The target is a DUF695 domain-containing protein from Planctomycetia.

Target sequence: MKPIYPLLQPYEWEHADKVACILLDEEFEYSPLVAFGFDADSRFEYLPENESLDYDELFAKSLENLARHDYPWETFEQDGFQFAASSGNTFSAEKVLDEAHMRRACELLSSDLLMVAAPRRTCLFATKHDPNEAEELRDQRYEMFNQMIKATFADDSFGHAPISEAIYLIDEGEIYEVVEGGWDE

Starting minibinder: MSEKEKKLSEESLKKVVESLKEDGSTLSGFLAFMRRRHPKPYEHLISKFVEQGFEEKENEKGQPILVYNP

Backbone model:
């Protein structure tokens, strides 16, 4: 039997009522969904929704399978600010759910707190979040990061539908807050 | 891509374009990453900025930059 995997989907995903899925973050009004399914040779095969499913077990098993993929982080700089990306792999975006993967990003960026986004399938971006640095520096880092996320979200040549423009705050590998509309509100 | 998703993508790109016009930012490090890791999406993104009046150039490090020349 093929192993079960998580797959991120946008909020208001039109198949949400027919596919086994949960919210990524129940407290976020526009939360992406976590769908479940199998990685077939040429496509992802979604598990149908079924009231008898044990979602806690399904999620745990899907994370175990996801954790077996060891994806690298790559860094780049923009105007003296450091950013990290883990991209180009089947489950790059979904690795946001992998605590060990996210802790490696924390080590790489020298920060326990991160801003993280998965704008498209195959893309996961991170940068540090430092609530104690000067407001001007925080705003600059956020604005640059947000521009990168929006540019990626808008690029339909990736061949997949976009997932979300949301930026998550992650503390030592755990999502704890969403910076919704930080550039619009 | 649904019509809603296409509209959201267009709005997001417009905001990036306006931000770059306003403060003159170039996204050079990000663009270098995209060119290296996602060359087809990179070419598509560049073409969209060129349509908006930007010109692709390179900085001293050989990284791509976008310069607004309306």
């Amino acid at each position: 039997m093929k192993p079960i995997y998580p797959l991120l989907q946008p909020y208001e995903w039109e198949h949400a009522d027919k596919v086994a899925c949960i919210l990524l973050d129940e407290e976020f009004e526009y939360s992406p969904l976590v769908a479940f399914g199998f990685d077939a040779d040429s496509r992802f095969e979604y598990l149908p929704e079924n009231e008898s499913l044990d979602y806690d077990e399904l999620f745990a098993k899907s994370l175990e399978n996801l954790a077996r993929h060891d994806y690298p982080w790559e860094t780049f700089e923009q105007d003296g600010f450091q950013f990290a990306a883990s991209s180009g792999n089947t489950f790059s975006a979904e690795k946001v759910l992998d605590e060990a993967h996210m802790r490696r990003a924390c080590e790489l960026l020298s920060s326990d707190l991160l801003m993280v986004a998965a704008p498209r399938r195959t893309c996961l971006f991170a940068t540090k979040h430092d609530p104690n640095e000067a407001e001007e520096l925080r705003d600059q880092r956020y604005e640059m990061f947000n521009q990168m996320i929006k540019a990626t979200f808008a690029d339909d040549s990736f061949g997949h539908a976009p997932i979300s423009e949301a930026i998550y705050l992650i503390d030592e590998g755990e999502i704890y807050e969403v910076v919704e509309g930080g550039w619009d509100e | 891509m649904s019509e809603k998703e296409k509209k959201l993508s267009e709005e997001s790109l417009k905001k990036v374009v306006e931000s770059l016009k306003e403060d003159g930012s170039t996204l050079s490090g990000f663009l270098a990453f995209m060119r290296r890791r996602h060359p087809k999406p990179y070419e598509h993104l560049i073409s969209k900025f060129v349509e908006q009046g930007f010109e692709e150039k390179e900085n001293e490090k050989g990284q791509p930059i976008l310069v607004y020349n309306p």

Nothing was measured in the lab: every structure and outcome here was computed.

The first mutant, T26D/L27E, changed two binder loop residues that grazed the target's Q78, with L27 also near Q147 and M148. It was predicted to engage the target far less strongly than the starting design, which remained the baseline. E27 lay against Q78, but D26 sat near the target's D79, so repulsion between negative charges probably contributed.

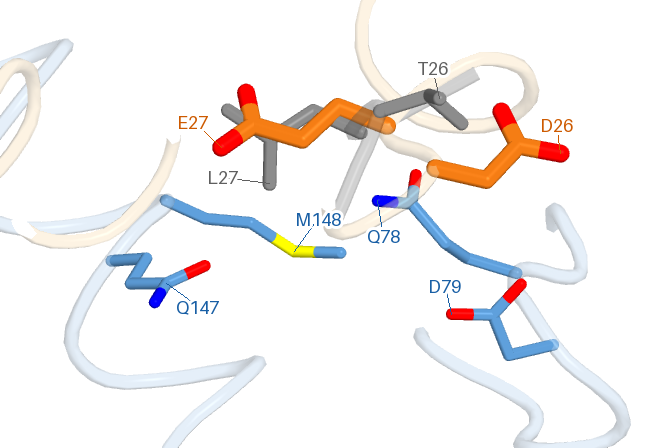
T26D/L27E near the target's Q78, D79, Q147 and M148, with old side chains gray, new ones orange and target residues blue. Each close-up shows one of several predicted models, with close polar atoms joined by dashes; only those that persist from model to model count as bonds in the text.

K15L/D23T altered helix 1, where K15 had no stable contact and D23 only brushed the target's Q147. The modelled complex bound more tightly, and this mutant became the baseline. L15 rested on the target's K150, T23 hydrogen-bonded to Q147, and the binder's L20 also reached Q147. Leucine may suit the greasy stem of a lysine, though either replacement could explain the gain.

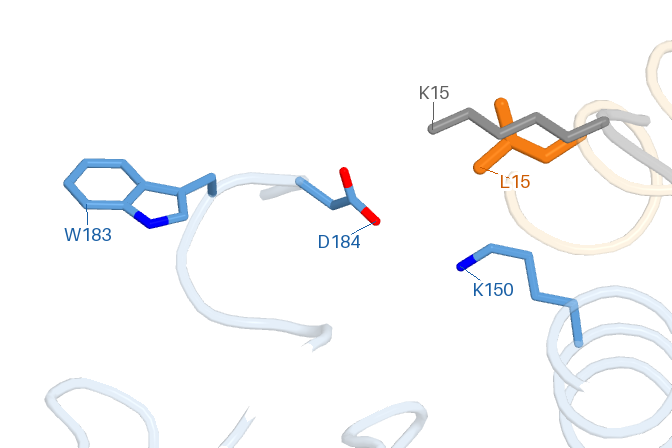
K15L beside the target's K150, W183 and D184.

L15M/P41L replaced that leucine on the target's K150 and a helix 3 proline on its F158. The predicted grip was much less firm. Both contacts survived and L41 also reached the target's R120, but helix 1 lost several interactions, including the salt bridge from K4 to the target's E12. The new side chains may have shifted how the binder sat.

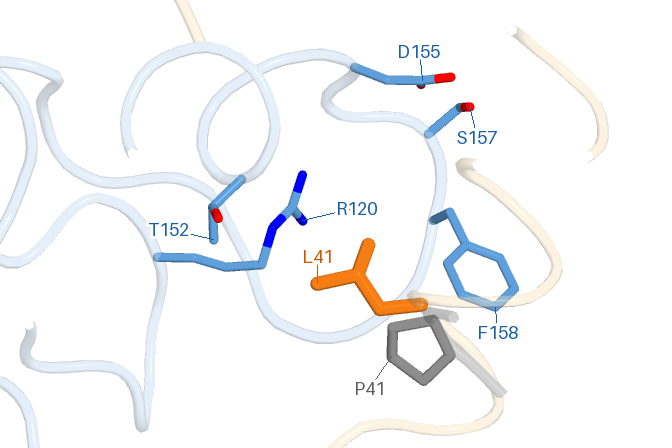
P41L among the target's R120, T152, D155, S157 and F158.

In M1E/L27I, the binder's first residue had touched the target's D156, while L27 had skimmed Q78 and Q147. The pair seemed to diminish predicted affinity. I27 settled against Q78, but E1 found no lasting partner and the binder's L20 left Q147. Glutamate may be a poor substitute beside an aspartate.

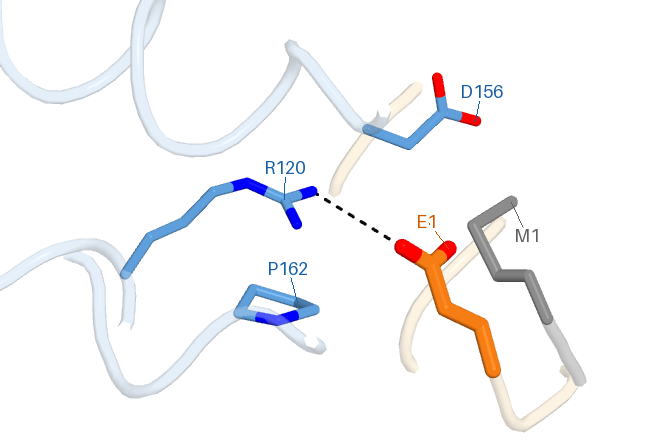
M1E with the target's R120, D156 and P162.

S19K/P41E changed a helix 1 serine that hydrogen-bonded to the target's E143 and Q147, plus the proline on F158. Computed engagement was far weaker. The binder could not be placed reliably, so its new contacts were unknown. Lysine may have been too long, or glutamate unwelcome near the target's acidic D155 and D156.

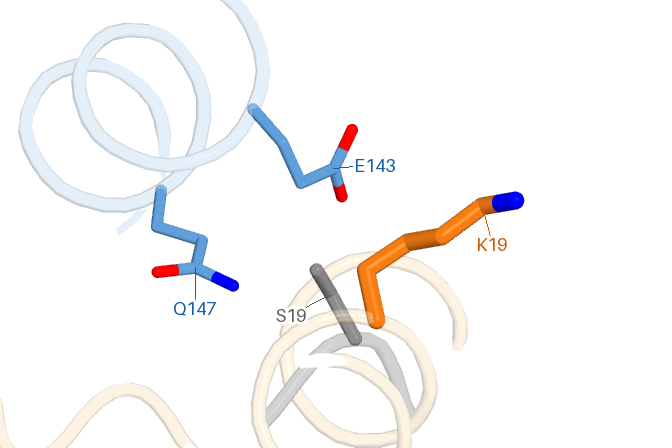
S19K, overlaid on the baseline pose, near the target's E143 and Q147.

S28D/R37Y lay in helix 2, where S28 was on the fringe of the target's Q78 and D79, and R37 formed a salt bridge with E74. The complex was predicted to bind about as tightly, and the baseline stood. Y37 hydrogen-bonded to E74, apparently standing in for the bridge. D28 bonded to the backbone of D79 but approached its negative charge, perhaps cancelling any benefit.

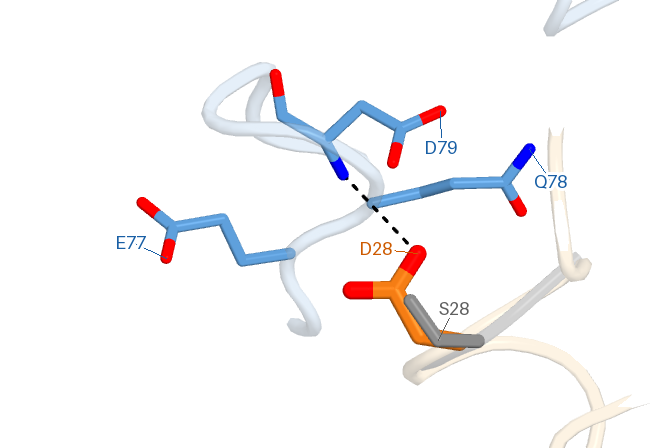
S28D beside the target's E77, Q78 and D79.

S25N/H44N changed a loop serine hydrogen-bonded to the target's Q78 and Q147, and a helix 3 histidine against D155 and S157. The modelled grip was firmer, and both replacements joined the baseline. N25 kept the Q147 bond and leaned on M144. N44 hydrogen-bonded to D155 and D156, and the binder's K48 gained a salt bridge to D156. Asparagine's compact amide probably suited these polar partners, though neither replacement was tested alone.

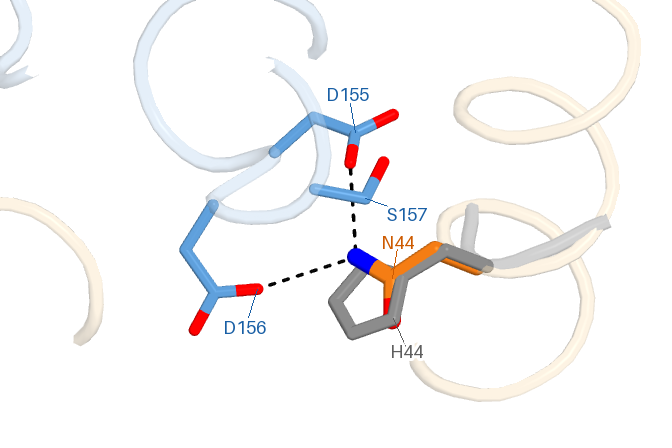
H44N with the target's D155, D156 and S157.

F30V/R37E replaced a helix 2 ring nestled against the target's F76, F125 and M148, and the arginine paired with E74. Predicted affinity fell sharply. No dependable arrangement emerged, but valine would likely underfill the hydrophobic patch, while glutamate would face a like charge.

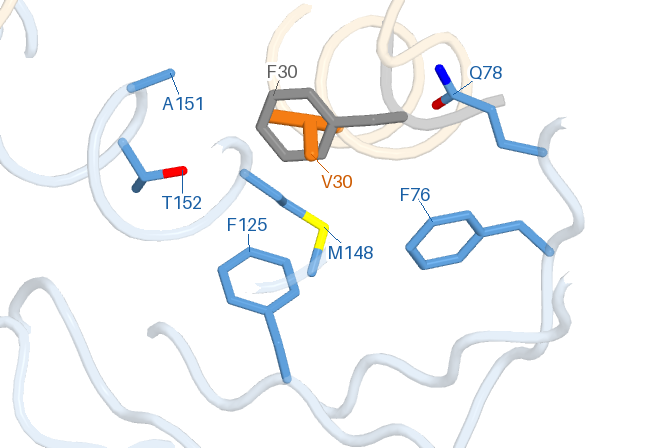
F30V among the target's F76, Q78, F125, M148, A151 and T152.

E5D/P41E shortened a helix 1 residue touching the target's A161 and again replaced the proline on F158. The mutant was predicted to engage far less strongly. Its position on the target was uncertain. Since E5D was chemically mild, suspicion fell mainly on the recurring P41E.

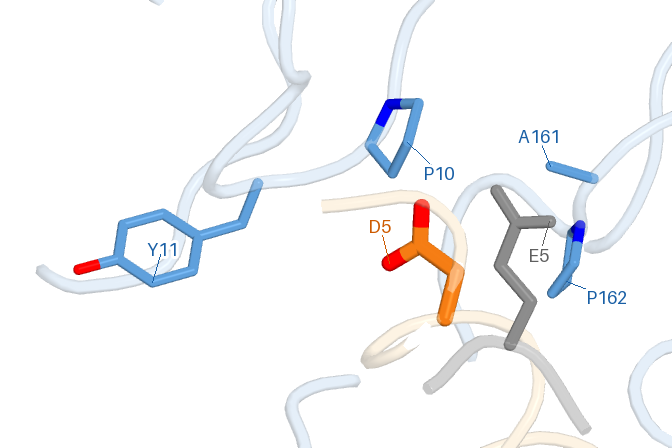
E5D, overlaid on the baseline pose, near the target's P10, Y11, A161 and P162.

R37Q/H38F changed the partner of the target's E74 and the adjacent loop histidine, which hydrogen-bonded to S87 and touched F158. The modelled complex bound about as tightly, so neither was kept. Q37 bonded to the backbone of S87, while F38 spread over the target's S87, G88, C123 and F158. Broader packing may have offset the lost salt bridges from the binder's R37 and K48.

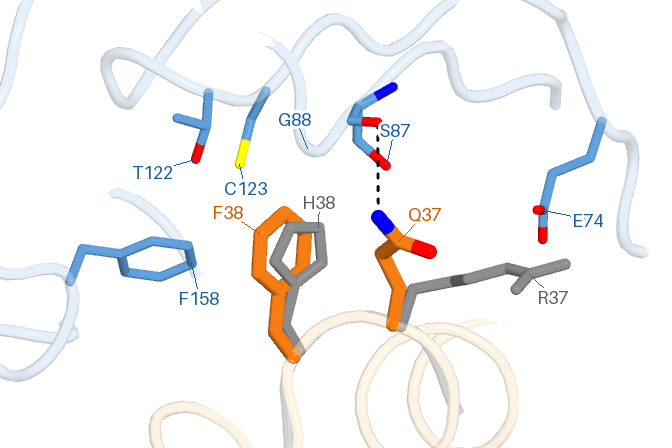
R37Q/H38F with the target's E74, S87, G88, T122, C123 and F158.

E22K/P41E reversed the charge of a helix 1 residue with no regular contact and replaced the proline against the target's F158. The computed grip was much weaker. Again the binding geometry was unresolved. P41E had now accompanied large losses with three different partners, suggesting that an acid fitted badly beside this aromatic ring and its acidic neighbors.

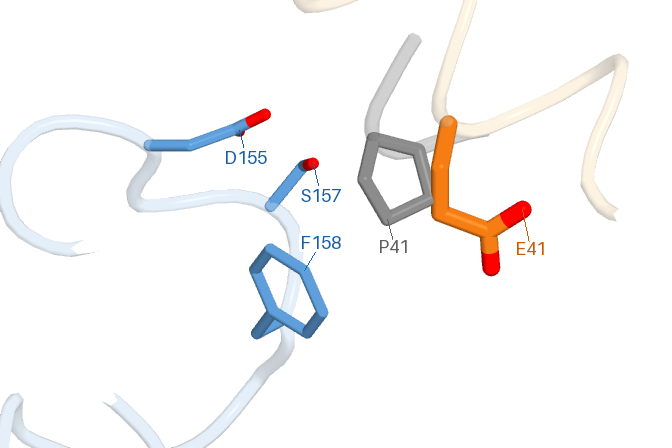
P41E, overlaid on the baseline pose, beside the target's D155, S157 and F158.

L15K/H38F reverted the leucine on the target's K150 and replaced the histidine at S87 and F158. Predicted affinity seemed intact, and the baseline was retained. K15 still lay along K150, while F38 touched S87, C123 and F158. Leucine was therefore probably not essential at position 15, unless F38 masked its loss.

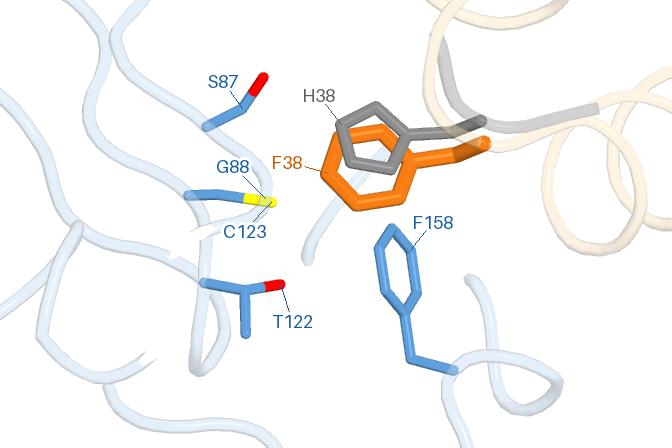
H38F near the target's S87, G88, T122, C123 and F158.

V16Q/F30Y changed a helix 1 valine against the target's Q147 and A151, and the ring on F76, F125 and M148. Modelled engagement was far weaker. Q16 made only glancing contact, and Y30 hydrogen-bonded to the target's T152 but lost F76. Both replacements brought polar groups into nonpolar packing, a cost the new bonds apparently did not repay.

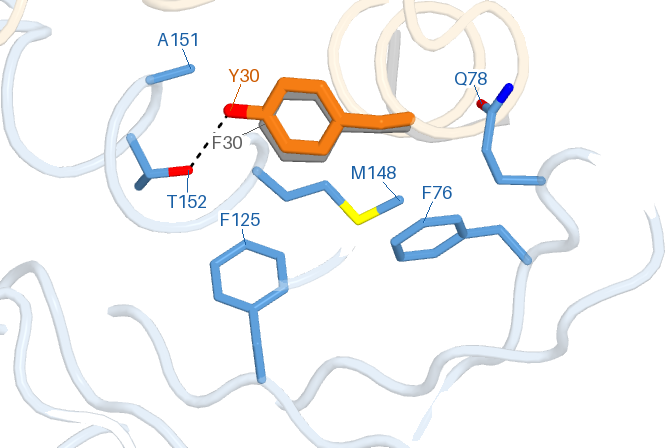
F30Y among the target's F76, Q78, F125, M148, A151 and T152.

L8R/H38F replaced a helix 1 leucine on the target's F153, along with the histidine at S87 and F158. The complex was expected to bind about as tightly, leaving the baseline unchanged. R8 kept the F153 contact, probably through its long carbon stem, and formed a salt bridge with the target's E165. F38 again packed broadly, but these extra contacts brought no clear gain.

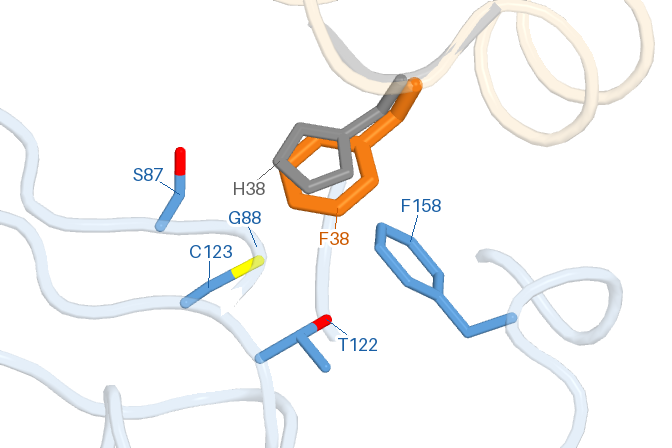
H38F beside the target's S87, G88, T122, C123 and F158.

L8A/L45H changed the leucine on the target's F153 and a helix 3 leucine on A151. The predicted grip was less firm. A8 still touched F153 and reached the target's W183, but H45 scarcely met A151, and the binder's L15, V16 and L20 lost contacts at K150 or Q147. Reduced hydrophobic bulk may have loosened the fit.

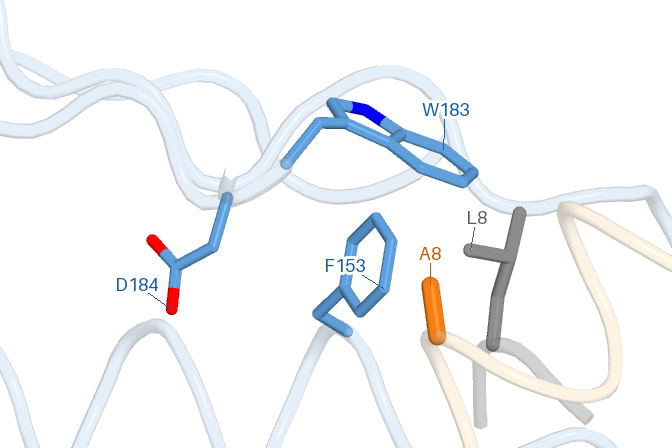
L8A with the target's F153, W183 and D184.

N25R/F30H replaced the asparagine at the target's M144 and Q147, and the ring on F76, F125 and M148. Computed affinity dropped steeply. No trustworthy placement was found. Histidine may have been too polar for that patch, or arginine too long for the loop site.

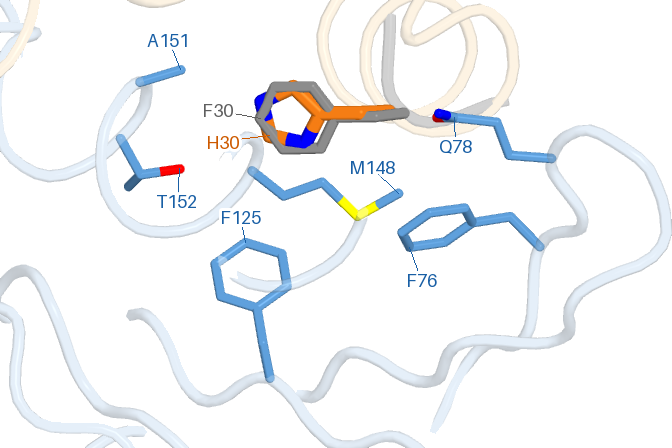
F30H, overlaid on the baseline pose, among the target's F76, Q78, F125, M148, A151 and T152.

The best design overall carried K15L/D23T/S25N/H44N. Its interface was confidently modelled, and it was predicted to bind far better than the start.

Final minibinder: MSEKEKKLSEESLKLVVESLKETGNTLSGFLAFMRRRHPKPYENLISKFVEQGFEEKENEKGQPILVYNP

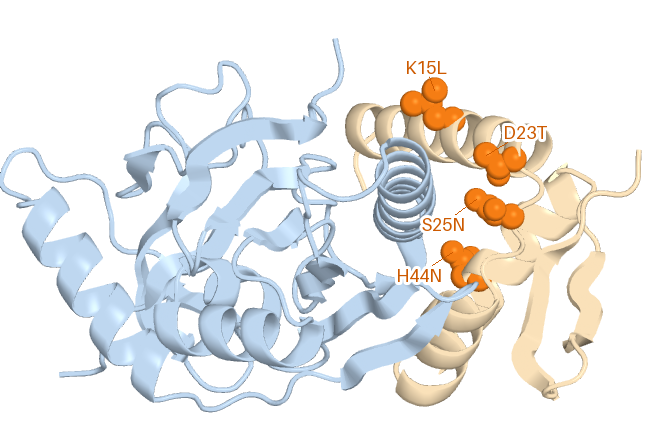
The final complex, with the target pale blue, the binder pale orange and side chains that differ from the start as orange spheres.

The predictions favor a binder with a hydrophobic center: F30 and F33 against the target's F76 and F125, V16 and L45 on its A151, and proline 41 on its F158. Every mutant altering position 30 or 41 fared far worse, although each carried a second replacement. Around that center, they favor small, neutral hydrogen-bonding side chains, with S19, T23 and N25 facing the target's Q147, and N44 facing its D155 and D156.

Other binder positions appeared more flexible, accepting leucine or arginine at 8, leucine or lysine at 15, arginine, tyrosine or glutamine at 37, and histidine or phenylalanine at 38. The predictions argue against shrinking the central side chains or making them polar, and against acids at binder positions 26, 37 and especially 41, which lie near the target's own negative charges.